User: The target is a phage tail protein from Micromonospora, possibly a single domain of it: MATLTLTKLWINHAGTGAAIAAQSAPGRTRTITTPGQVQTYAAGTRRPIAAGTRDDTYTFTLRLITTAQLDTLTSWIGQPVQIRNDRGLLLHATYFAIDTADIRGEHRYDATITAHTIGPPDEPALVL

The starting binder is a nanobody, numbered sequentially along its chain: QVQLVESGGGLVQTGDSLRLSCAASGRTSSLNVMGWFRQAPGKERELVAAIRVFNDKAYYADFAKGRFTISRDNAKNMLYLRMSSLKPEDTAVYYCAAAKKIRIYFRPEDFDYWGQGTQVTVSS

Predicted structure:
Amino acid sequence: MATLTLTKLWINHAGTGAAIAAQSAPGRTRTITTPGQVQTYAAGTRRPIAAGTRDDTYTFTLRLITTAQLDTLTSWIGQPVQIRNDRGLLLHATYFAIDTADIRGEHRYDATITAHTIGPPDEPALVL
Amino acid sequence: QVQLVESGGGLVQTGDSLRLSCAASGRTSSLNVMGWFRQAPGKERELVAAIRVFNDKAYYADFAKGRFTISRDNAKNMLYLRMSSLKPEDTAVYYCAAAKKIRIYFRPEDFDYWGQGTQVTVSS
Repeated sequence: MATLTLTKLWINHAGTGAAIAAQSAPGRTRTITTPGQVQTYAAGTRRPIAAGTRDDTYTFTLRLITTAQLDTLTSWIGQPVQIRNDRGLLLHATYFAIDTADIRGEHRYDATITAHTIGPPDEPALVL
Repeated sequence: QVQLVESGGGLVQTGDSLRLSCAASGRTSSLNVMGWFRQAPGKERELVAAIRVFNDKAYYADFAKGRFTISRDNAKNMLYLRMSSLKPEDTAVYYCAAAKKIRIYFRPEDFDYWGQGTQVTVSS
């Protein structure tokens, strides 16, 4: 198992602007789904039927964060956050759970979060 | 795989104190929340207290505040519930529970592992 690069994520509370920056593991995944099914009619014709709301998620793992950072992320569960990555992504999102482990008992944590977009789906990349 | 085993239940009198213990074994390093639930006959399982492992922050149901204390001993993989000023209404089966994920609420469906329960009976 080799990590070729570590990338960075910034997460801030939308209401207060308080922020966490941390290295992220590779394999950050953006997933967009719309529930649906295909219905077969009497003549054998098949047509899609979309059911439900679009779900746009971003899954990432923050590496080796501190106890204080994990406490902050826990306090933001269910609240609006902004998520930025090192490639210009900006998402308005919320998350409902944190999957985390204490790395070798060192009070450093890897934390995996699946965030769901809750505002404008995407904004143009901000060039800084 | 995690196993949880409760002990310390029994018959006590109104006003008494009792300490419940829960021994955790197996892959306990994956646990991020531990808690106590109770279920009285004919009622649904309800939260008594929960604790987040990474910061030991405790959360209590309203009926437990001021009377019950949740704590843990990380070195021994033990969870405790000290119950004081016990009332007949506290009569129930008490369950130890644990969860892998940190969530905002402590509902029974949010917990992944459960003990078999220990009976607490509080007589008048």

Where do they meet?

Expert: The target site combines helical residues T67, L70, D71 and T74, a strand spanning A97 to D102, strand residue Y109, and loop residues I77 and F96. All structures and outcomes here are computed from models of the interface, not measured.

User: Is the K101P mutant predicted to be the better binder?

Expert: No, it is predicted to be far worse. In CDR3, K101 rests against target A97 and D99, whereas the mutant has no reliable pose. Proline removes a positive charge near D99 and constrains the backbone, and either could matter.

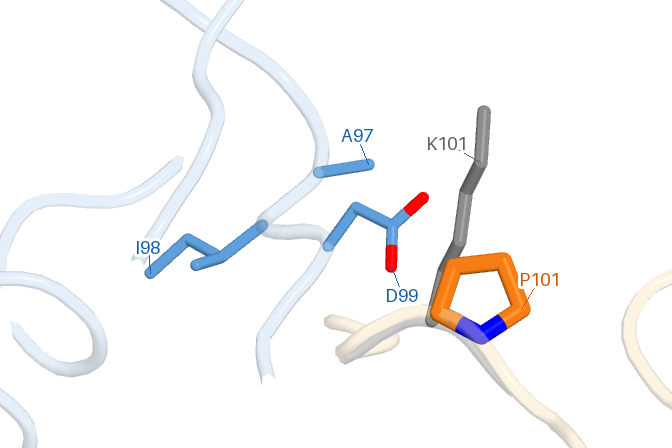
K101P overlaid on the parent pose near target A97, I98 and D99, with the old side chain gray, the new one orange and target residues blue. Dashes in these pictures mark polar contacts in a single prediction; the text counts only contacts that most of the models share.

User: Is the binder worse after L31I/Y105H?

Expert: No, it is predicted to bind better, and this becomes the parent sequence. Neither position, in CDR1 and CDR3 respectively, holds a steady target contact before or after. Binder F54 gains packing on target T67, and binder I102 on target T100, suggesting an indirect effect of one or both substitutions.

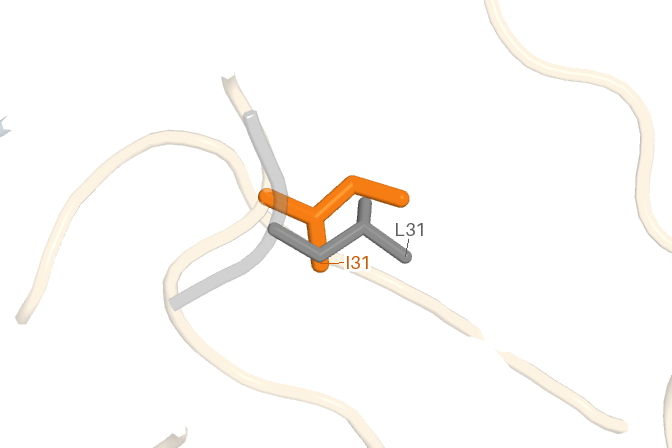
L31I, with no target residue close enough to draw.

User: Does S29T/N55D/I102P bind less well than the parent sequence?

Expert: Yes, far less well in the prediction, with no dependable pose. S29 has no steady contact, but N55 in CDR2 hydrogen-bonds to target D71, which aspartate could repel. I102 forms a backbone hydrogen bond with target I98, which proline could disrupt. Their effects cannot be separated.

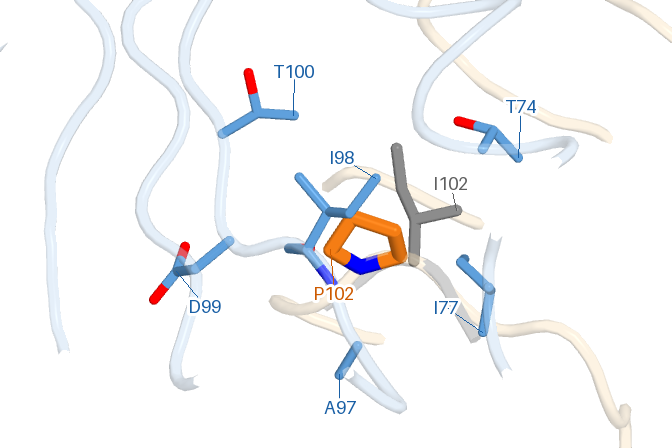
I102P overlaid on the parent pose near target T74, I77 and A97 to T100.

User: Can N32R be regarded as beneficial?

Expert: No, it is predicted to be strongly detrimental. N32 in CDR1 packs against target T100 and hydrogen-bonds to its backbone. Arginine keeps both, adding another hydrogen bond to T100 and a salt bridge with target D102. Binder K101 loses target A97, while binder I102 shifts from target T100 to L70 and T74. These contacts do not readily explain the drop.

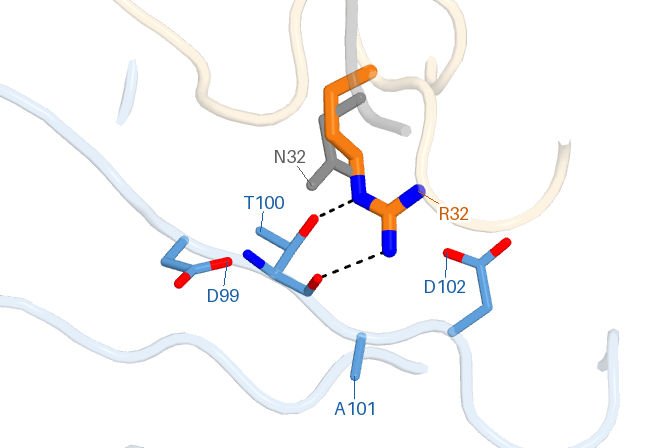
N32R beside target D99, T100, A101 and D102.

User: Is I104S predicted to improve binding?

Expert: No, it is predicted to be comparable, so the parent sequence stays. Both side chains touch target I77 from CDR3, suggesting that a large hydrophobic group is dispensable here. Binder N32 gains a hydrogen bond to target T100, while binder K101 and I102 lose packing on target D99 and T100, respectively.

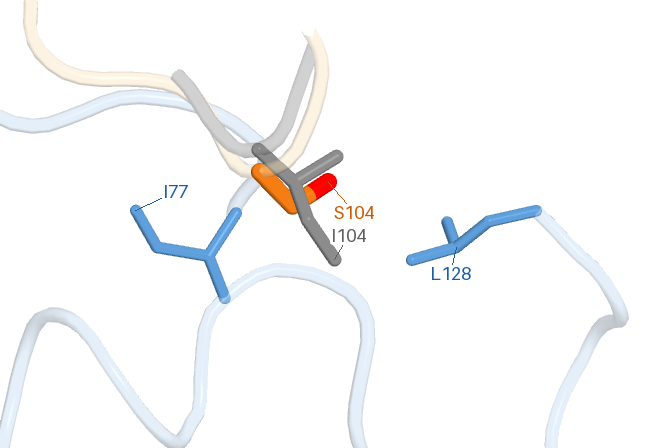
I104S near target I77 and L128.

User: Does R52L make it a worse binder?

Expert: No, predicted binding improves, and R52L joins the parent sequence. In CDR2, arginine packs against target T74, which leucine only grazes, and binder I102 loses contact with target T100. No new contact explains the gain, though a smaller, uncharged residue may sit more comfortably beside the helix.

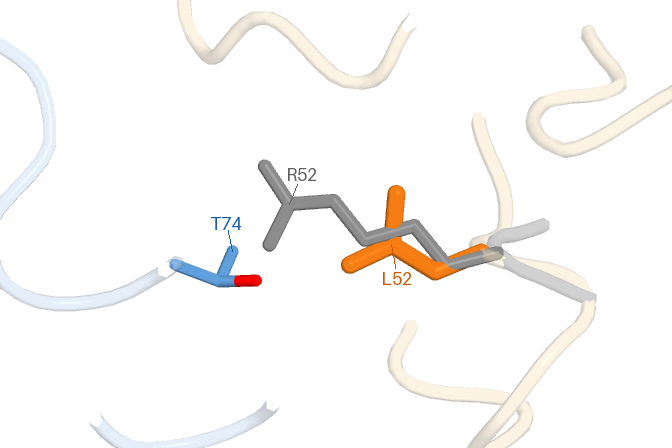
R52L beside target T74.

User: Does N32Y/F54W/I102F bind less well?

Expert: Yes, it is predicted to bind far less well, and no convincing pose emerges. In the parent sequence, F54 in CDR2 lies against target T67, L70, D71 and Y109, while N32 and I102 hydrogen-bond to the target strand. Enlarging all three may crowd the interface.

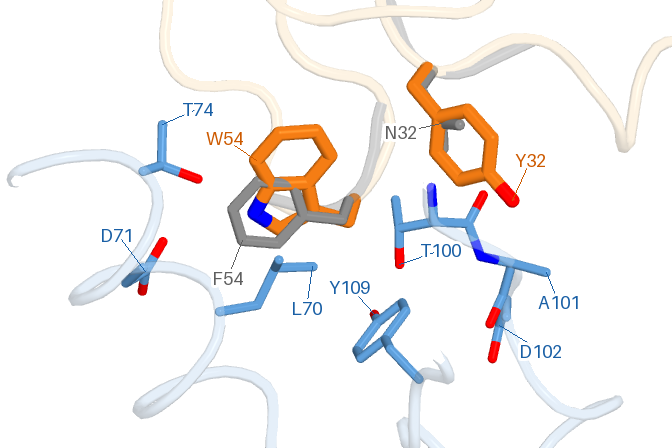
F54W and N32Y overlaid on the parent pose near target L70, D71, T74, T100, D102 and Y109.

User: Is N32F/K101R/I102L beneficial?

Expert: No, the prediction is strongly unfavorable, without a trustworthy pose. These positions all meet the target strand between A97 and T100. Phenylalanine lacks asparagine's hydrogen-bonding side chain, while the other substitutions keep their chemistry but change shape. None can be blamed individually.

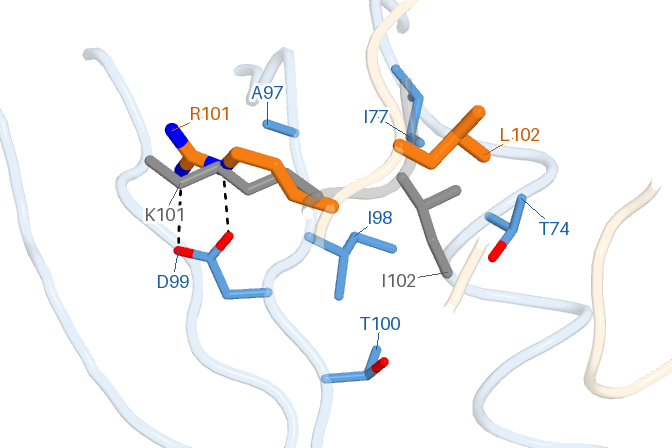
I102L and K101R near target T74, I77 and A97 to T100.

User: Is F54V/I102A/R103N predicted to be the better binder?

Expert: No, it is predicted to be much worse, and its placement is uncertain. All three side chains shrink, plausibly weakening F54's packing on the target helix and R103's on target A97. Alanine could in principle keep the backbone bond to target I98, but offers little surface.

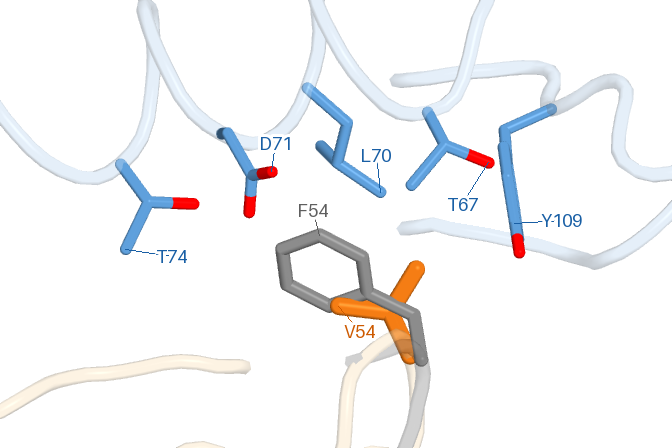
F54V overlaid on the parent pose near target T67, L70, D71, T74 and Y109.

User: Is the binder worse after N32E/N55L/R103Y?

Expert: Yes, far worse by prediction, with no settled pose. Leucine cannot reproduce N55's hydrogen bond to target D71. Glutamate brings negative charge near an acidic target strand, and tyrosine puts a rigid ring where R103 meets target A97. Any of these may contribute.

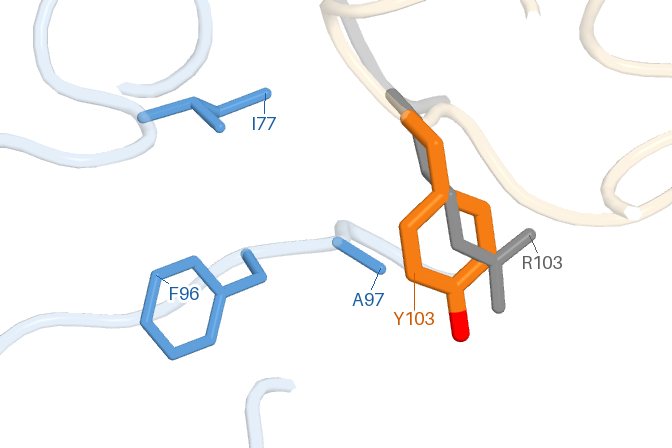
R103Y overlaid on the parent pose near target I77, F96 and A97.

User: Does V33T bind less well?

Expert: No, it is expected to bind about as well, and is not carried forward. Neither of these similarly shaped CDR1 residues steadily contacts the target. Binder I102 gains packing on target L70, T74 and I98, without a clear predicted benefit.

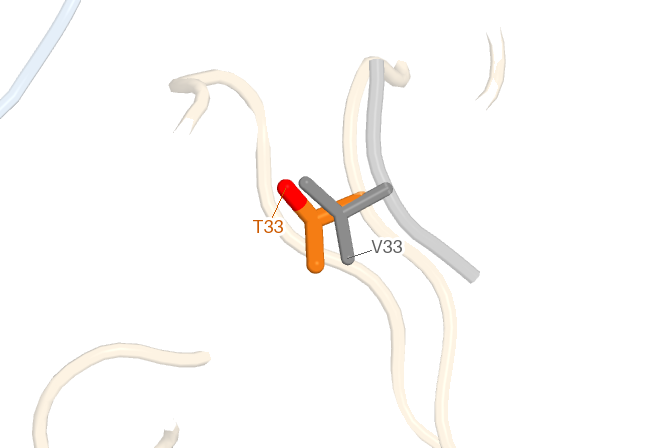
V33T, with no target residue close enough to draw.

User: Can L52I/N55R be considered beneficial?

Expert: No, it is predicted to be highly detrimental, leaving no reliable pose. L52 only brushes target T74, whereas N55 hydrogen-bonds to target D71. Arginine complements that charge but may be too long, although isoleucine's branching could also disturb CDR2.

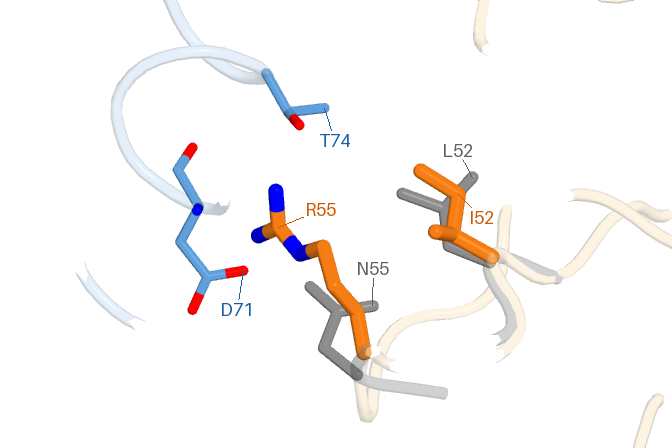
N55R and L52I overlaid on the parent pose near target D71 and T74.

User: Is N32Y alone predicted to be better?

Expert: No, it is predicted to be far worse, with no credible pose. Replacing the asparagine that hydrogen-bonds to the backbone of target T100 is enough by itself, perhaps because a rigid ring fits poorly against the strand.

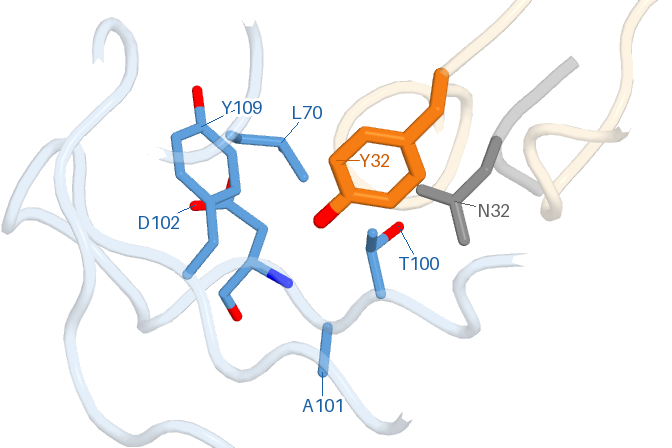
N32Y near target L70, T100, A101, D102 and Y109.

User: Is the binder worse after D56G/K101E/I104K?

Expert: Yes, predicted binding is much worse, and the pose is unresolved. D56 in CDR2 has no steady contact. K101E reverses the charge beside target D99, and I104K puts a charge against hydrophobic target I77. Both are plausible but unseparated causes.

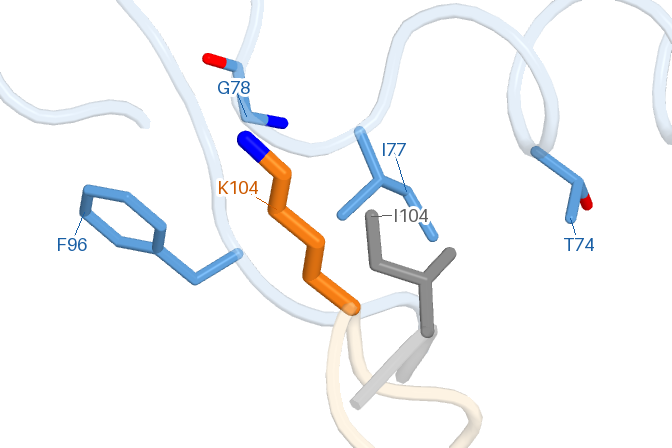
I104K overlaid on the parent pose near target T74, I77, G78 and F96.

User: Does N32R/R107P/D110Y bind less well?

Expert: No, it is predicted to bind better, and becomes the parent sequence. R32 keeps the hydrogen bond to target T100's backbone and adds another to that residue, this time without the salt bridge. Positions 107 and 110 in CDR3 make no steady contact before or after. Binder I102 gains packing on target L70, T74 and I98, but V33T shows that too, so it is an incomplete explanation. Since N32R alone fares badly in the earlier background, its effect probably depends on R52L, the CDR3 substitutions or both.

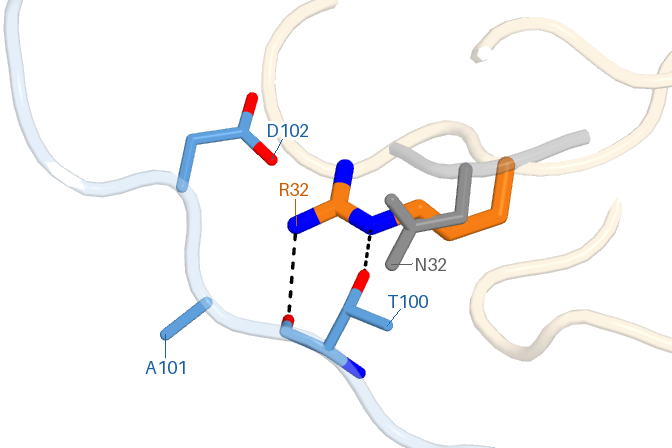
N32R beside target T100, A101 and D102.

User: Which design is best overall?

Expert: The one carrying L31I/N32R/R52L/Y105H/R107P/D110Y: QVQLVESGGGLVQTGDSLRLSCAASGRTSSIRVMGWFRQAPGKERELVAAILVFNDKAYYADFAKGRFTISRDNAKNMLYLRMSSLKPEDTAVYYCAAAKKIRIHFPPEYFDYWGQGTQVTVSS

It is predicted to bind far better than the starting nanobody, with moderate confidence in the modelled interface.

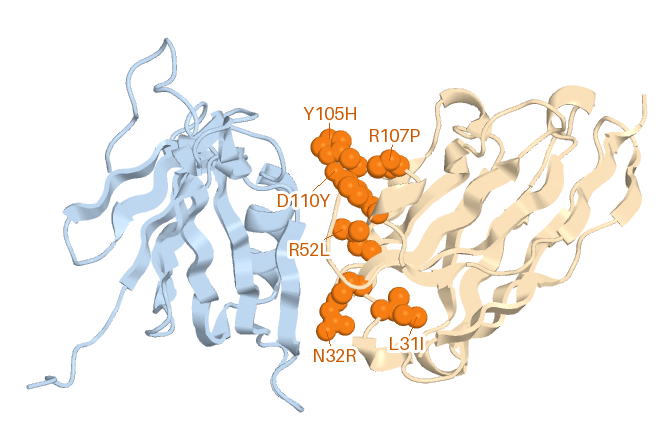
The final complex, with the target pale blue, the binder pale orange and side chains that differ from the start as orange spheres.

User: What does this target want from a binder?

Expert: Against the target helix, the predictions favor aromatic F54 on T67, L70, D71 and T74, a neutral hydrogen-bonding N55 at D71, and leucine over arginine at binder position 52.

Along the target strand, they favor K101 over A97 and D99, R103 on A97, and hydrophobic I102, which pairs with I98's backbone while reaching the helix. Binder position 32 suits a hydrogen-bond donor for target T100: asparagine or, in a suitable background, arginine. Binder position 104 accepts isoleucine or serine against target I77.

They disfavor proline at binder position 101 and tyrosine at 32. Acidic residues facing the target's aspartates and replacements of binder F54, N55, I102 or R103 also look risky, though that evidence comes only from combined substitutions.